# Side-chain swaps in a nanobody against D-aminoacyl-tRNA deacylase

Target, a bacterial D-aminoacyl-tRNA deacylase: MRLVVQRVLEAGVRVDDTPVATIGTGLLVLAGFGKDDDETLPDSRRWNAMCDKLIDLRIFPDAEGRMNRSLREHGGEVLLVSQFTLYADLRRGRRPSFQTAAPPDTARNLYERLVHDIDARLPGRVSSGIFGALMHVSLINWGPVTLCLDDAELFPEASVAG

Starting nanobody: QVQLVESGGGLVQAGGTLKLSCAASGSISSAALMAWYRQAPGKQRELVASIQSRGRTIYADSVKGRFTISKDNAENTLYLRMNSLKPEDTAVYYCKALYREDGEVYAYWGQGTQVTVSS

The site centred on the target's strand-and-loop segment from Val15 to Thr22, alongside its Gly124 to Ala133 stretch and the helix residue Arg108. All structures and binding outcomes here came from computational prediction, with nothing measured. Each candidate was built on the baseline, the best design up to that point.

## CDR2 and the flanks of the site

The first candidate, R56K/Y106K, was predicted to bind more tightly. Binder Arg56 had formed a salt bridge with target Glu77 and hydrogen bonds to Gly124, Val126 and Ser127, whereas lysine kept only the Gly124 backbone bond. Binder position 106 had no lasting contact before or after. The contacts did not explain the gain, but both swaps entered the baseline.

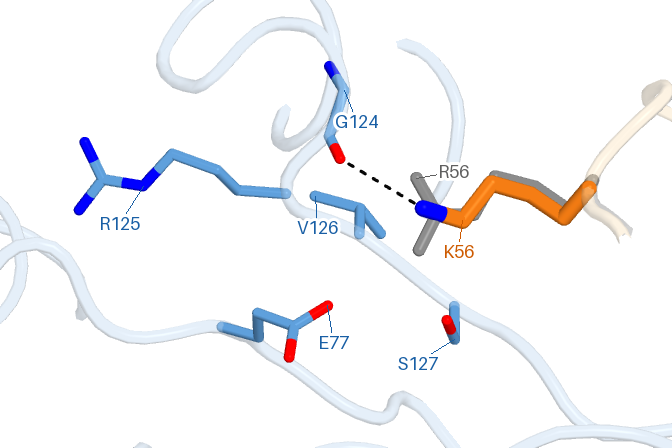
R56K near target Glu77 and Gly124 to Ser127, with the old side chain gray, the new one orange and target residues blue. Here and below, any dashes link polar atoms that lie close in one sampled model; the text counts only contacts that most of the models share.

L33I/V105A was a far poorer predicted binder. Isoleucine kept leucine's contact with target Val20 but lost Thr18, while alanine only grazed target Ala133, where valine had packed. Thinner packing at either spot may have been responsible.

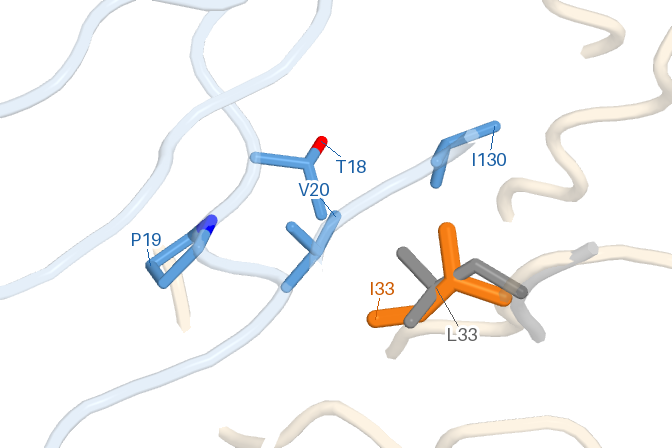
L33I beside target Thr18, Val20 and Ile130.

Q52N/L98R/V105E was predicted to destabilize the complex severely. The nanobody could not be placed reliably, leaving no new contacts to interpret. Its Leu98 and Val105 had rested on target Val15 and Ala133, nonpolar partners that probably offered charged replacements little compensation for shedding water.

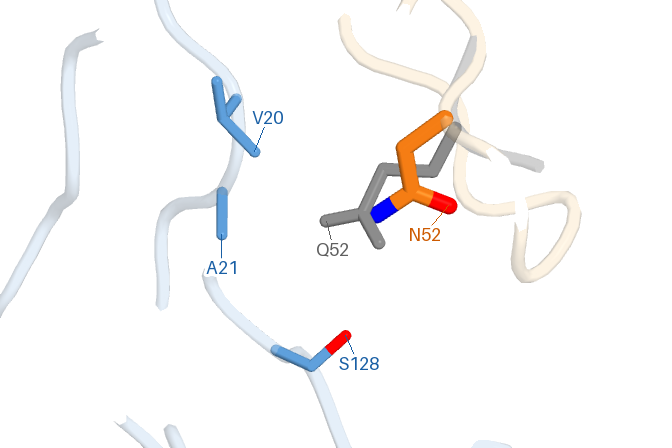
Q52N laid onto the baseline's pose, near target Val20, Ala21 and Ser128.

Q52S/R54N/R100Y was predicted to weaken binding. Serine lost glutamine's hydrogen bonds to target Val20 and Ser128, and asparagine gave up arginine's contacts with target Val115 and Asp119. Tyrosine removed a positive charge beside target Arg108 but lacked the earlier bond to the Phe131 backbone. The lost contacts may have outweighed any relief from repulsion.

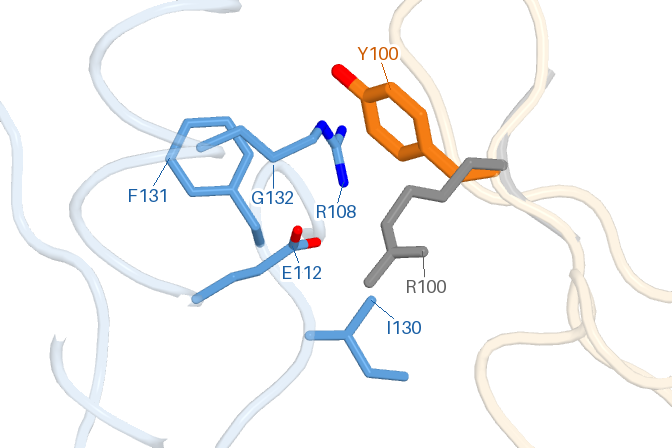
R100Y among target Arg108, Phe131 and Gly132.

## Along the target's Val15 to Thr22 segment

Q52N/L98F was predicted to stabilize the complex and became the baseline. Binder Leu98 had packed only against target Val15, while phenylalanine also covered Asp16 and Thr18. The shorter Asn52 surrendered glutamine's hydrogen bonds, and elsewhere binder Leu33 gained contact with target Ile130. The broad aromatic face plausibly helped, although neither swap was tested alone.

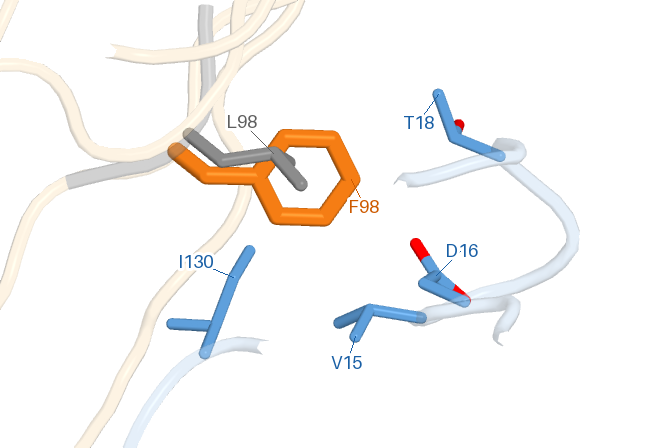
L98F next to target Val15, Asp16 and Thr18.

With R54Y/F98W, the nanobody was predicted to bind much more weakly. Tyrosine traded a salt bridge with target Asp119 for packing against Val115. Tryptophan kept only target Thr18 among phenylalanine's partners, and binder Tyr37, Lys56 and Lys96 lost hydrogen bonds to the target backbone. The larger ring may have disturbed the surrounding fit.

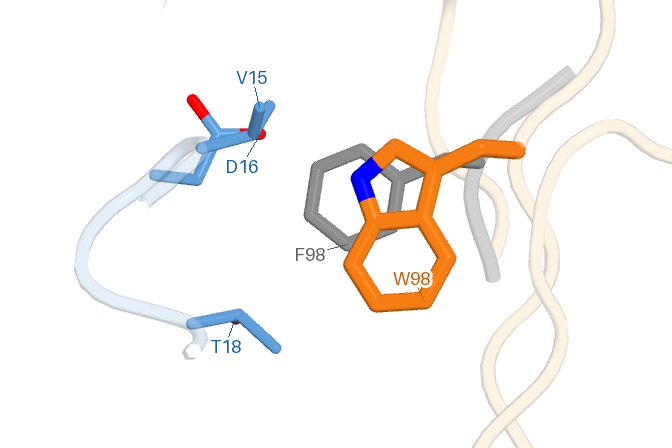
F98W beside target Val15, Asp16 and Thr18.

A35T/R100L was predicted to weaken binding greatly, and no dependable arrangement of the complex emerged. Binder Ala35 had just brushed target Thr18, perhaps with little room for a branched replacement. Leucine, for its part, lacked a side-chain donor to reproduce arginine's hydrogen bond to target Phe131.

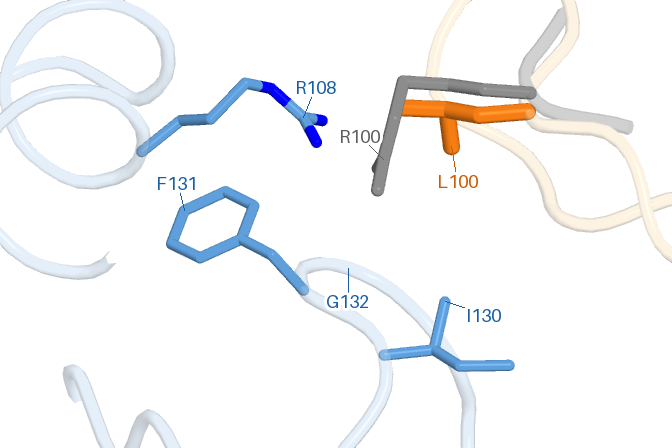
R100L near target Arg108, Ile130 and Phe131.

A35L/S50K was a much poorer predicted binder, also without a trustworthy placement. Binder Ser50 had hydrogen-bonded to the backbone of target Pro19. Both swaps enlarged small residues facing this strand, so crowding was a reasonable suspicion.

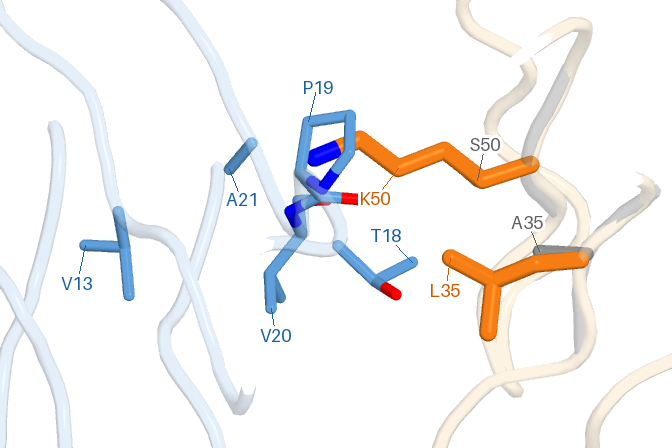
S50K and A35L laid onto the baseline's pose, along target Thr18 to Ala21.

I58M/F98Y/A107M was predicted to destabilize the complex markedly. Binder Met58 added target Thr22 to isoleucine's contacts with Pro19 and Ala21, and binder Met107 packed against target Asp16, which alanine had only skimmed. The new tyrosine hydrogen-bonded to target Thr18 but no longer packed against Asp16, whose backbone bond to binder Lys96 also vanished. Disruption there may have cost more than the added contacts returned.

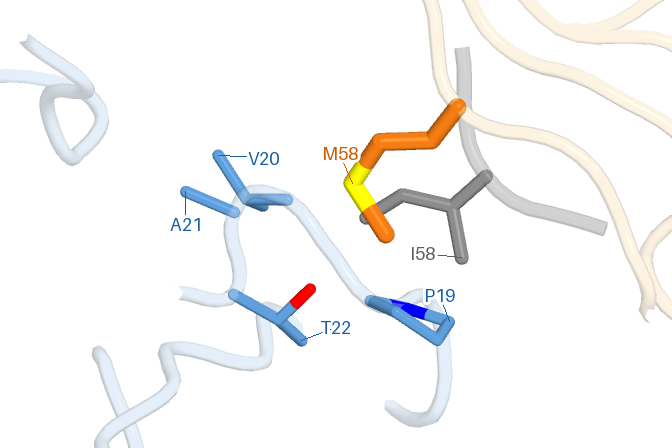
I58M beside target Pro19, Ala21 and Thr22.

The S50N/N52K candidate was predicted to bind far more weakly. Asparagine preserved serine's bond to target Pro19, and lysine reached target Ser128 to form hydrogen bonds. However, binder Leu33 came off target Thr18 and binder Arg54 lost its salt bridge, suggesting that the longer side chains shifted the fit.

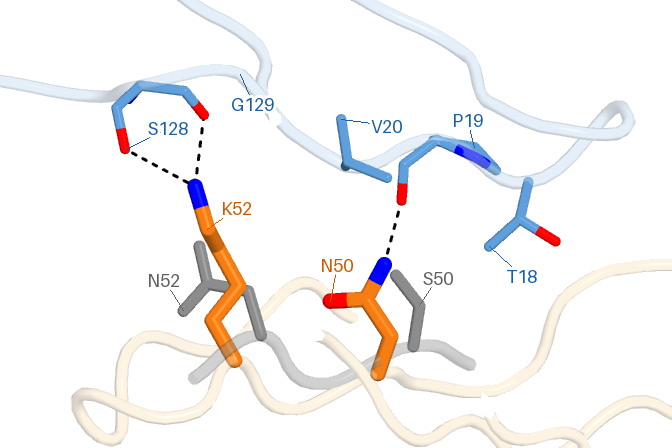
N52K and S50N near target Pro19, Val20 and Ser128.

## Around target Ile130 and Arg108

L33F/R100K was predicted to weaken binding sharply. Phenylalanine touched the same target residues as leucine, but binder Ser50 and Ile58 lost their hold on target Pro19. Lysine kept a positive charge near target Arg108 while losing the Phe131 backbone bond, so it probably retained arginine's drawback without its benefit.

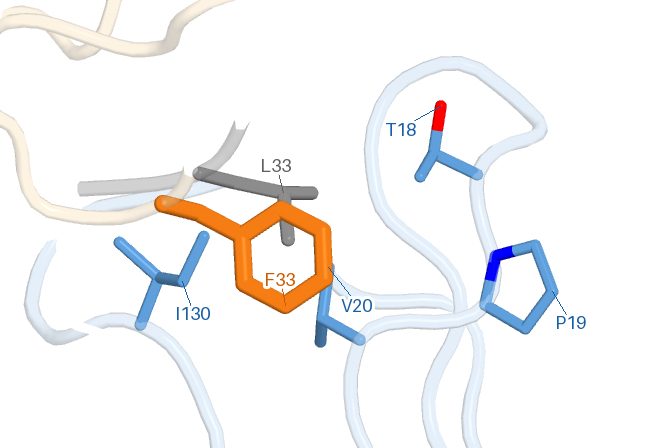
L33F among target Thr18, Val20 and Ile130.

A32P/R54S/R100Y was a better predicted binder, and all three swaps were carried forward. Proline lay against target Ile130 as alanine had, while serine relinquished the salt bridge to target Asp119. Tyrosine maintained packing with target Arg108 without the like charge and, unlike in Q52S/R54N/R100Y, hydrogen-bonded to the Phe131 backbone. That difference could explain the contrasting outcomes, but the accompanying swaps and the baseline differed too.

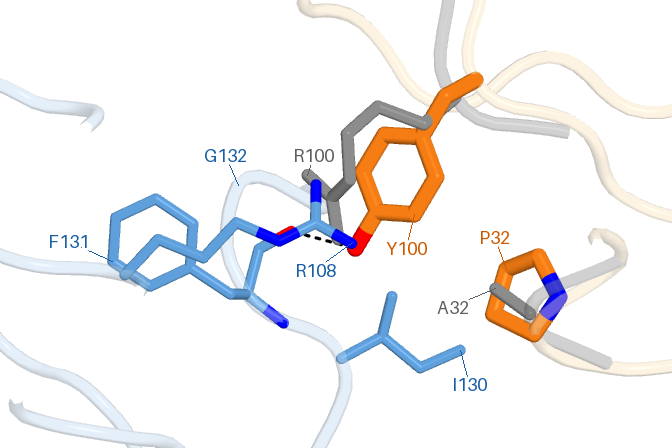
R100Y and A32P by target Arg108, Ile130 and Phe131.

## CDR3 and its neighbours

L33V/F98L was predicted to destabilize the complex. Valine retained target Val20 but lost Thr18 and Ile130, and leucine retained target Val15 but lost Asp16 and Thr18. Packing gained elsewhere by binder Ile58 and Tyr100 apparently did not make up for the reduced coverage at the centre.

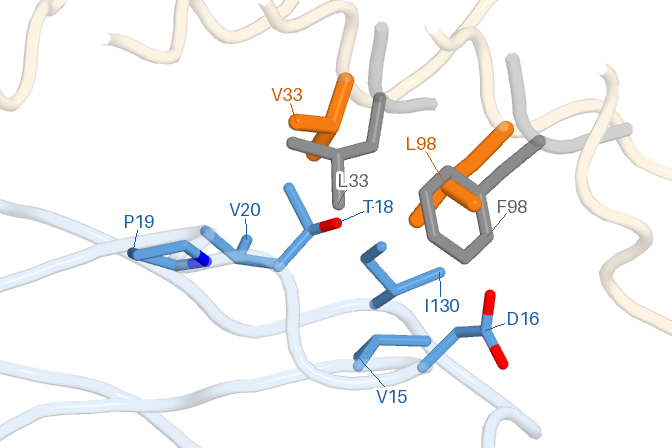
L33V and F98L near target Val15, Thr18, Val20 and Ile130.

F98D/Y100F/V105R gave a far poorer predicted binder whose position on the target was uncertain. In the baseline's geometry, aspartate would have put a negative charge near target Asp16, and arginine would have faced the target's nonpolar Ala133. Phenylalanine also lacked tyrosine's hydrogen-bonding hydroxyl. Any of these could have contributed.

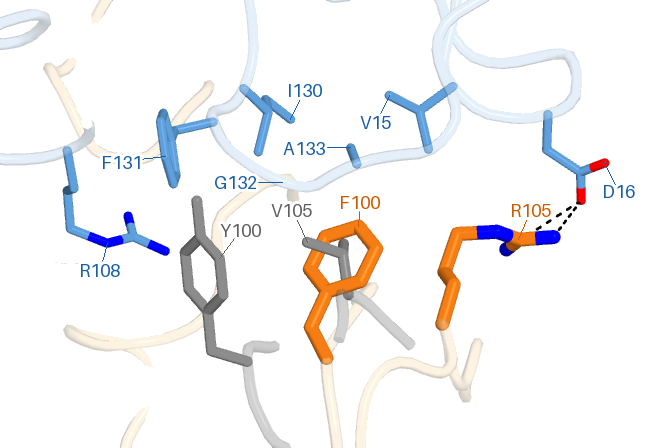
V105R and Y100F near target Arg108, Phe131 and Ala133.

S54R/K56R/F98Y was predicted to bind more weakly. Binder Arg54 made only glancing contacts where serine had no steady ones, and Arg56 lacked lysine's bond to target Ser127. Tyrosine added hydrogen bonds to target Val15, Asp16 and Thr18, yet binder Lys96 again lost its bond to the target's Asp16 backbone. That loss accompanied every ring larger than phenylalanine at position 98, hinting at a size limit.

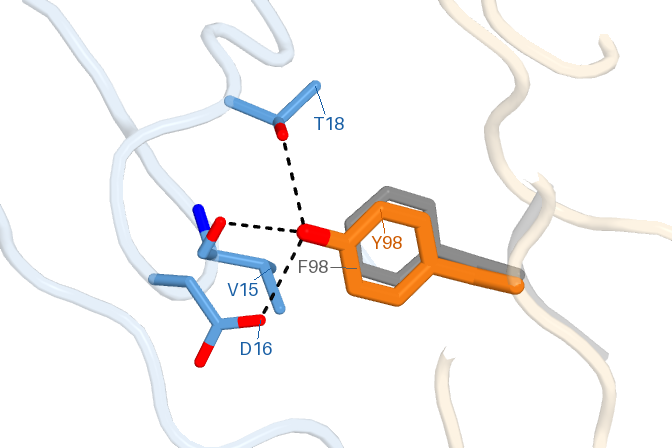
F98Y beside target Val15, Asp16 and Thr18.

## The whole interface

The best design carried A32P/Q52N/R54S/R56K/L98F/R100Y/Y106K. It was predicted to bind far more tightly than the starting nanobody, with a confidently modelled interface.

Its sequence: QVQLVESGGGLVQAGGTLKLSCAASGSISSAPLMAWYRQAPGKQRELVASINSSGKTIYADSVKGRFTISKDNAENTLYLRMNSLKPEDTAVYYCKAFYYEDGEVKAYWGQGTQVTVSS

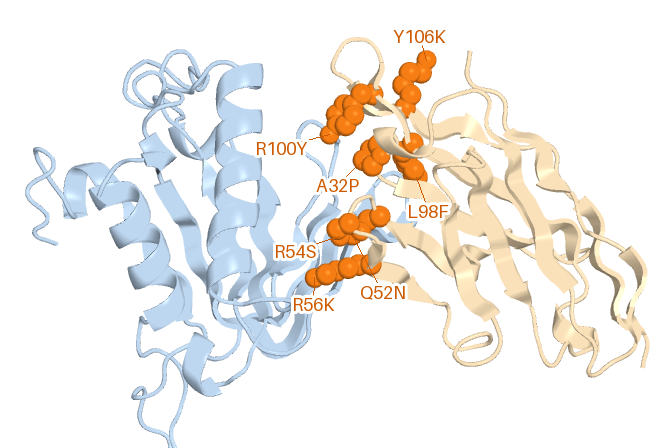
The final complex, with the target pale blue, the binder pale orange and side chains that differ from the start as orange spheres.

The predictions favored closely fitted hydrophobic side chains at the centre: binder Leu33 over target Thr18, Val20 and Ile130, and binder Phe98 over target Val15, Asp16 and Thr18. The binder's Pro32, Leu47, Ile58 and Val105 extended that packing, while its Tyr37, Ser50, Asn52, Lys56 and Lys96 hydrogen-bonded to the target backbone, Lys96 also forming a salt bridge with target Asp16. Beside target Arg108, the preference seemed to be for a neutral residue at binder position 100 that still bonded to target Phe131.

Because swaps always came in groups, the cautions remained inferences. The predictions disfavored enlarging binder positions 35 and 50, charging 98 and 105, replacing Leu33 or Phe98, and adding contacts at the expense of the bonds along the target's central strand.